A nanobody against a cation transporter from Oceanisphaera

The starting design is a 122-residue nanobody that rests against the strands and adjoining loops of a cation transporter from Oceanisphaera, possibly a single domain of that protein. All structures and binding effects described here come from computational prediction, not from laboratory measurement.

Target sequence: MITLTRLLAETSKVDRLVIQSHDMCMYLVELTLAGKPEVLAGEDGRPRVFRSIEHIKEALAELEVAGAVLVQHSPYHEMIGLAEESVPPLELDIVWPARQLG

Starting nanobody: QVQLVESGGGSVQAGGSLRLSCAASGSVSSNTLFGWYRQAPGKQRELVAAIIGSSNTVYADFVKGRFTISRDNAKNTVYLQMNSLKPEDTAVYYCKAIVFARNFLRYYDDYWGQGTQVTVSS

Residues are numbered sequentially along each chain, not by an antibody scheme. The nanobody's CDR1 and CDR2 meet the target from Asp44 to Arg51, while CDR3 covers target His22, Leu28, Glu30 and His73. Binder Tyr37 and Lys96 hold target Asp23 through a hydrogen bond and a salt bridge. This design is the initial baseline, the best so far, from which each variant is made and against which it is judged.

The first variant has phenylalanine in place of Asn31 in CDR1, with tryptophan for Phe100 and serine for Arg106 in CDR3. Predicted affinity falls steeply, and no reliable binding arrangement emerges. In the baseline, Phe100 lies against target His22 and Leu28, while the other two only graze the target. The larger rings may crowd the interface, but the substitutions cannot be judged separately.

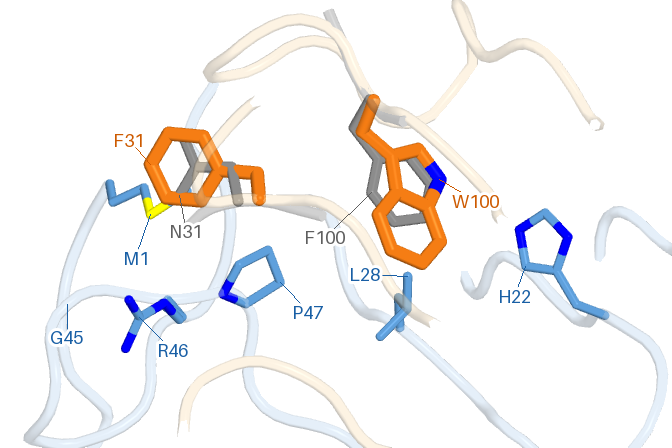
Phenylalanine at 31 and tryptophan at 100 near target His22, Leu28, Arg46 and Pro47, with old side chains gray, new ones orange and target residues blue. Only one of the repeated predictions is pictured each time, with dashes for its possible hydrogen bonds; the discussion ignores those that don't recur across predictions.

Glycine in place of Ser54 in CDR2, with leucine for Phe100 and serine for Ala101, is expected to hurt badly. The complex becomes uncertain. Glycine lacks the hydroxyl that Ser54 offers target Asp44, and leucine lacks a flat ring to lay against target His22; either loss could matter. Ala101 has no lasting contact to lose.

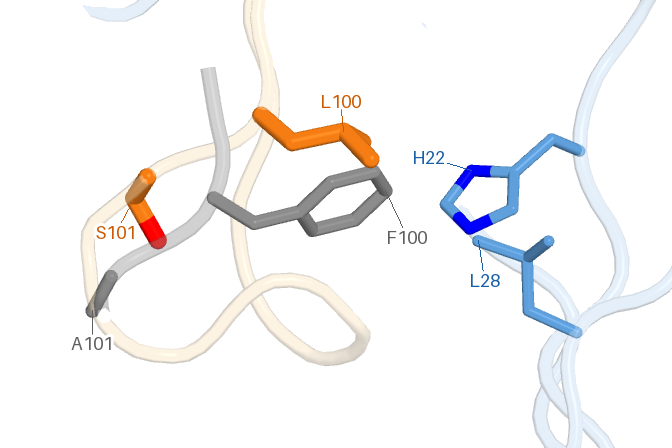
Leucine at 100 and serine at 101, with target His22 and Leu28.

With isoleucine in place of Tyr59 in CDR2 and asparagine for Tyr108 in CDR3, the nanobody is a much poorer predicted binder and has no dependable placement. Tyr59 only brushes target Arg51, but Tyr108 rests on target His22 and His73 and hydrogen-bonds to the latter. Asparagine can form hydrogen bonds, yet probably cannot replace the ring's surface.

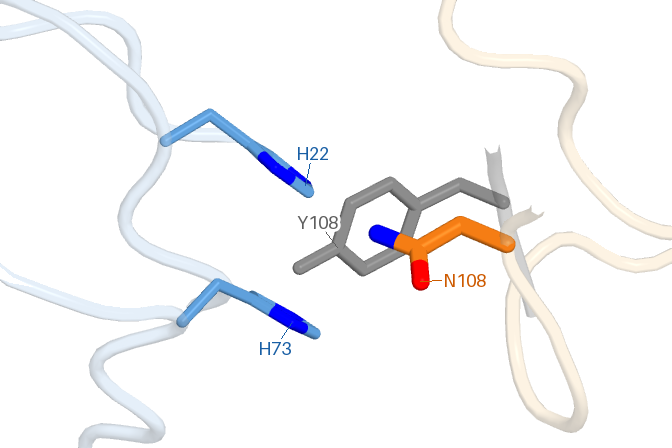
Asparagine at 108, with target His22 and His73.

Leucine in place of Ile52 and lysine for Gly53, both in CDR2, lower predicted affinity sharply and leave the docking unresolved. Ile52 fits against target Pro47 and Val49, and Gly53 skirts target Asp44 and Arg46. A long, positive side chain may find little room beside that arginine, though the changed branching at 52 could also contribute.

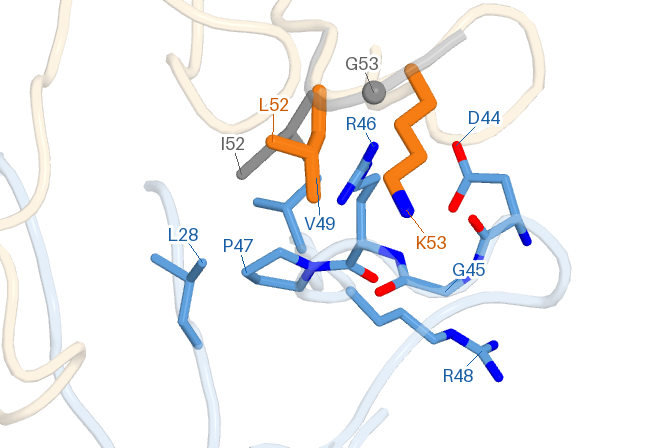
Leucine at 52 and lysine at 53, laid onto the baseline's pose beside target Asp44, Arg46, Pro47 and Val49.

Arginine in place of Ser30 in CDR1 and glutamate for Asp110 in CDR3 leave predicted affinity about level, so the baseline stands. Arg30 still touches target Arg46 but trades a hydrogen bond for neighboring positive charges. Glu110 remains near target Glu78 and also approaches Asp23, both negative like itself. New contacts from binder Asn31 to target Pro47 and binder Trp112 to Glu78 may offset these costs.

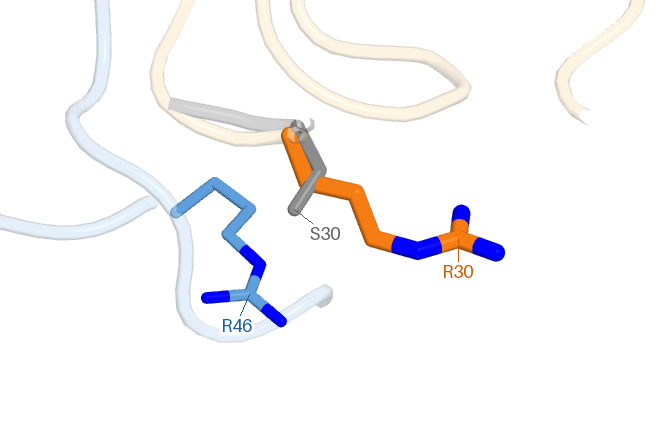
Arginine at 30, with target Arg46.

Another variant carries isoleucine in place of Leu33 in CDR1, with isoleucine for Asn56 and phenylalanine for Tyr59 in CDR2. It is a far poorer predicted binder, with no trustworthy complex. Leu33 occupies a hydrophobic patch of target Met26, Leu28 and Val49, which a differently branched side chain may fit less well. Asn56 touches target Arg48 and hydrogen-bonds to the Val49 backbone, and isoleucine has no polar side chain for such work.

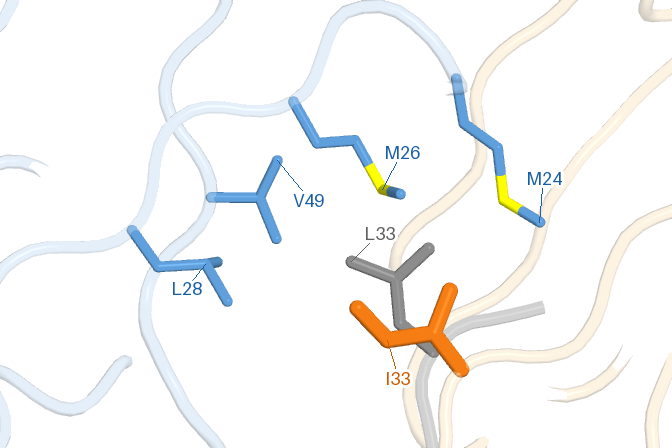
Isoleucine at 33, with target Met26, Leu28 and Val49.

Tyrosine in place of Phe100, together with glutamate for Asp110, is expected to help, and both enter the baseline. Tyr100 keeps the ring contacts with target His22 and Leu28 and adds a hydrogen bond to His22. Glu110 again lies near the target's acidic residues. Elsewhere, binder Asn31 gains contact with target Pro47, and binder Asn56 exchanges its bond to the Val49 backbone for one to Asp44. Since Glu110 brought no net gain alongside Arg30, the new hydroxyl is the likelier cause, although it is not tested alone.

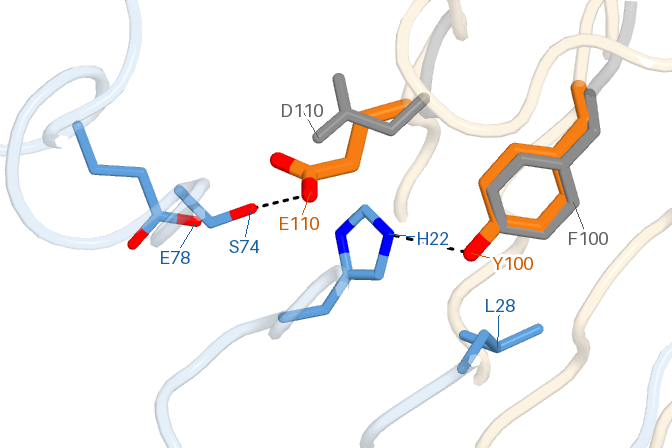
Tyrosine at 100 and glutamate at 110, with target His22, Leu28 and Glu78.

Predicted affinity rises with phenylalanine in place of both Tyr59 and Tyr108, and the pair is carried forward. Position 59 still only skims target Arg51. Phe108 stays against target His22 and His73 but gives up the hydrogen bond, which suggests that the ring matters more than the hydroxyl here. The contacts do not explain the gain itself.

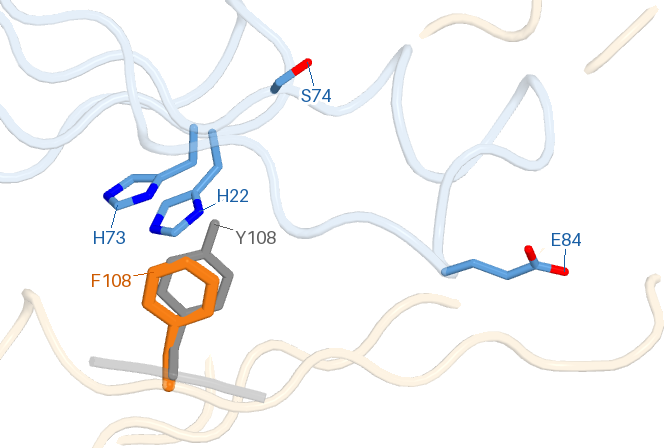
Phenylalanine at 108, with target His22 and His73.

Isoleucine in place of Val58 in CDR2 and proline for Leu105 in CDR3 make a much poorer predicted binder. Leu105 spans target Gln20, Leu28, Glu30, Val39 and Pro47, whereas proline keeps only a glancing contact with Glu30. Ile58 retains target Val49 and Arg51 but exchanges Phe50 for Met26, and binder Asn56 loses a bond to the target's Pro47 backbone. Losing the leucine's broad contact is the most plausible cause, and proline may also distort the loop.

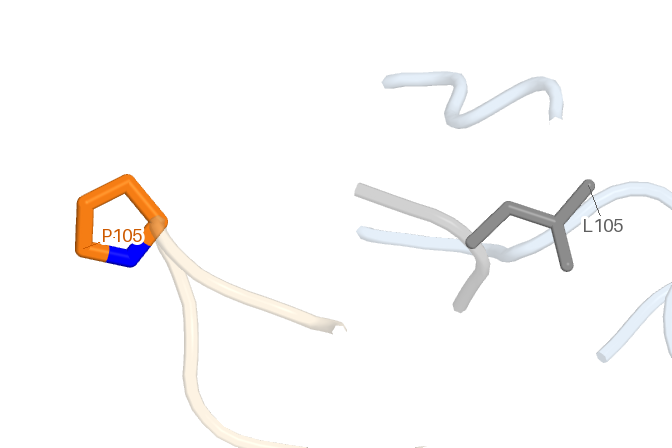
Proline at 105, with the old binder laid onto the new pose and no target residue close enough to be drawn.

Tyrosine in place of Phe59, phenylalanine for Tyr100 and histidine for Phe108 are together expected to hurt greatly. Phe100 keeps its ring contacts but loses the hydrogen bond to target His22, and binder Leu105 leaves target Gln20. Meanwhile, Tyr59 gains a backbone bond to target Arg51, and His108 bonds to His73 while still touching both histidines. Added hydrogen bonds thus do not ensure a better prediction. The result fits a preference for a hydroxyl at 100 and a nonpolar ring at 108.

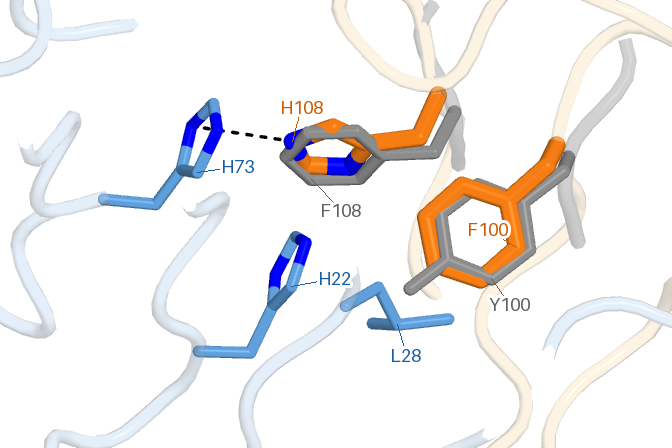
Phenylalanine at 100 and histidine at 108, with target His22, Leu28 and His73.

With arginine in place of Asn56, isoleucine for Val58 and tyrosine for Arg106, predicted affinity drops far and the nanobody finds no convincing position. Asn56 hydrogen-bonds to target Asp44 and the Pro47 backbone while touching Arg48. Arginine is probably too long for that arrangement and would bring positive charge near Arg48. The other two substitutions, at Val58 against the target strand and at the lightly engaged Arg106, may share responsibility.

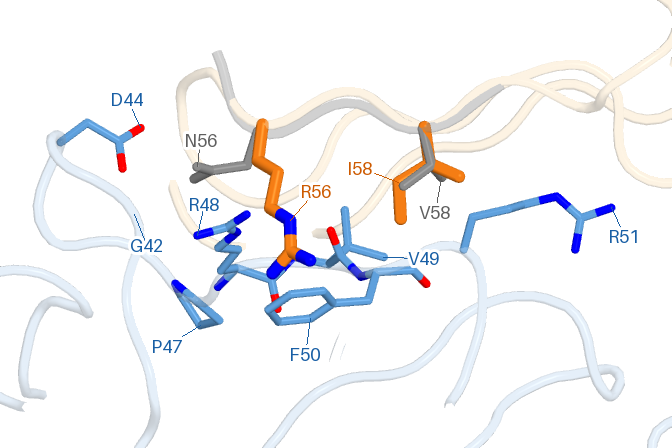
Arginine at 56 and isoleucine at 58, laid onto the baseline's pose along target Asp44 and Pro47 to Arg51.

Glycine in place of both Asn103 and Phe104, with threonine for Asp109, yields a better predicted binder and the new baseline. These CDR3 positions have little or no target contact before or after. The interface shifts elsewhere: binder Asn56 gains a bond to the target's Arg46 backbone and Phe59 a backbone bond to Arg51, while Leu33 leaves target Val49 and Tyr100 leaves Leu28. The glycines may let the loop settle more comfortably, but the direct contacts do not account for the improvement.

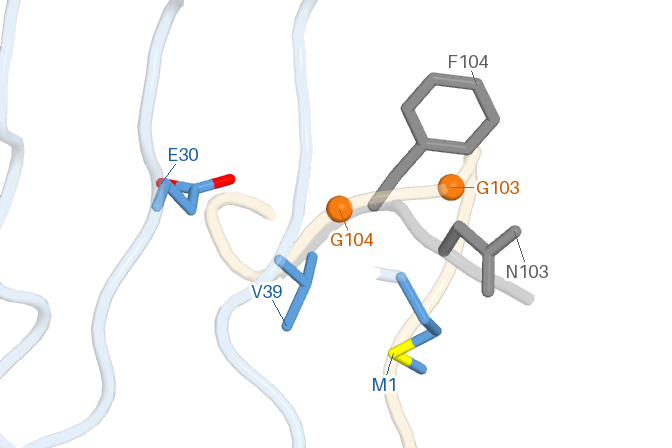
Glycines at 103 and 104, with target Met1, Glu30 and Val39.

Leucine in place of both Phe59 and Phe108 is expected to hurt severely, and the binding geometry becomes unreliable. Phe59 bonds to target Arg51 through its backbone, which leucine could also do. At 108, leucine preserves hydrophobicity but removes the aromatic face presented to target His22 and His73, the more evident loss.

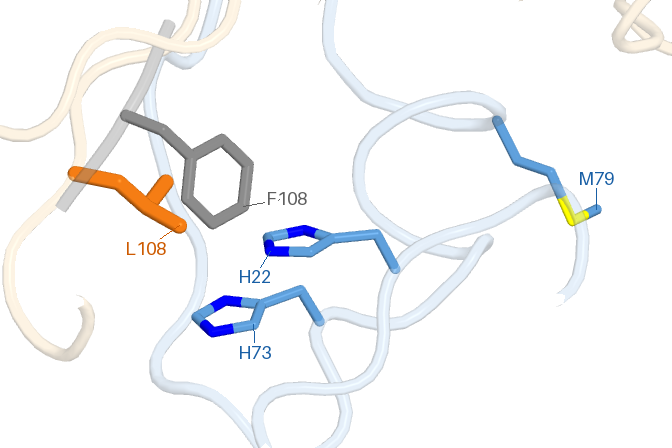
Leucine at 108, with target His22, His73 and Met79.

Arginine in place of Ser54 and glycine for Leu105 send predicted affinity far down, with no well-defined complex. Arginine might seem a good partner for target Asp44, but it may overshoot the short hydrogen bonds that serine makes. Glycine removes the whole side chain that covers target Gln20, Leu28, Glu30 and Val39.

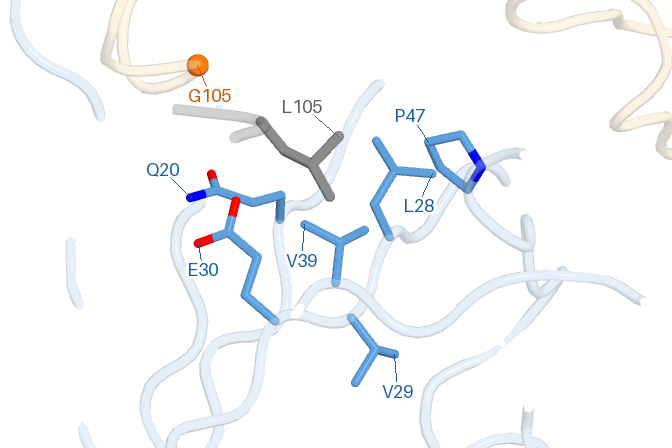
Glycine at 105, with target Gln20, Leu28, Glu30 and Val39.

A variant with tyrosine in place of Phe59 and histidine for Ile98 in CDR3 is a far poorer predicted binder and cannot be placed with confidence. Ile98 provides a nonpolar contact with target His22, which a polar ring may disturb. Tyrosine at 59 is compatible with a bound pose in earlier designs, so suspicion falls mainly on His98.

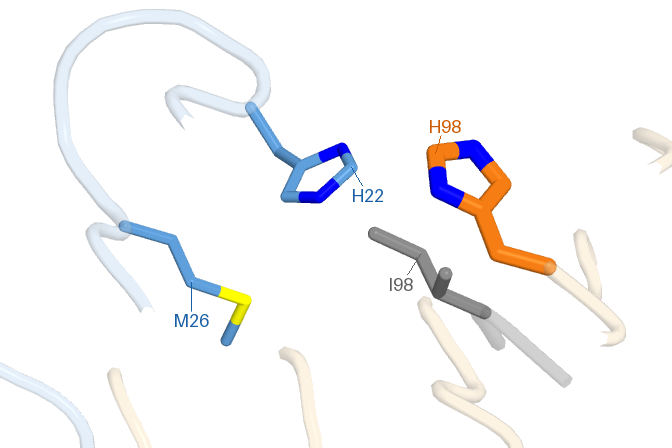
Histidine at 98, with target His22 and Met26.

Leucine in place of Ile52, glycine for Ser54 and proline for Thr57, all in CDR2, are expected to hurt, though less drastically. Leu52 keeps target Pro47 and Val49 and adds Arg46. Gly54 retains only the backbone bond to target Asp44, and Pro57 loses a faint contact with Val49. Binder Ser55 picks up a bond to Asp44, but Asn56 loses its bonds to Asp44 and to the Arg46 and Pro47 backbone. Disruption of this polar network probably explains the decline.

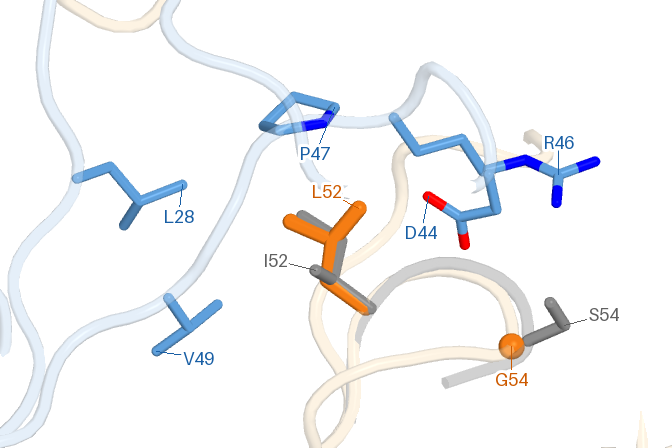
Leucine at 52 and glycine at 54, with target Asp44, Arg46, Pro47 and Val49.

The best design overall carries Phe59, Tyr100, Gly103, Gly104, Phe108, Thr109 and Glu110. It is a far better predicted binder than the start, and its interface is modelled with confidence.

Final nanobody: QVQLVESGGGSVQAGGSLRLSCAASGSVSSNTLFGWYRQAPGKQRELVAAIIGSSNTVFADFVKGRFTISRDNAKNTVYLQMNSLKPEDTAVYYCKAIVYARGGLRYFTEYWGQGTQVTVSS

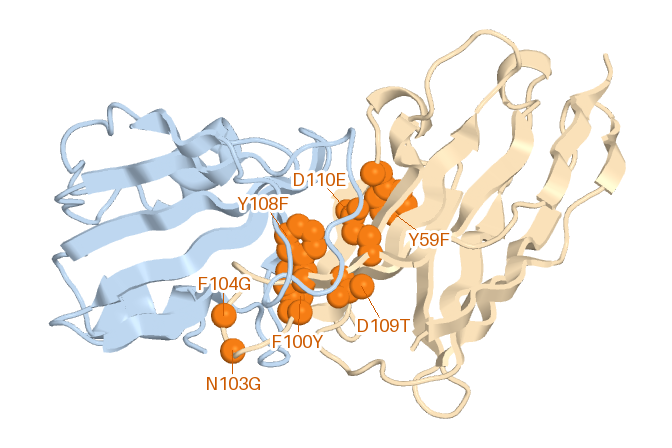
The whole final complex, with the target pale blue, the binder pale orange and side chains that differ from the start as orange spheres.

The predictions favor a binder that meets target His22 and His73 with aromatic rings, tyrosine at 100 and phenylalanine at 108, supported by nonpolar Ile98. Leucine at 105 covers the neighboring strands, while binder Leu33, Leu47, Ile52 and Val58 supply hydrophobic contact around target Met26 and Pro47 to Arg51. Compact polar side chains, Ser30, Ser54 and Asn56, suit the target's Asp44 to Pro47 loop. Binder Tyr37 and Lys96 hold target Asp23, and Arg106 forms a salt bridge with target Glu91 in the final model. Glycines are accommodated at 103 and 104.

The predictions disfavor variants that remove the ring at 100 or 108, shorten Leu105, or put long, positive side chains at 53, 54 or 56. Because every substitution comes with others, these preferences remain inferences about combinations.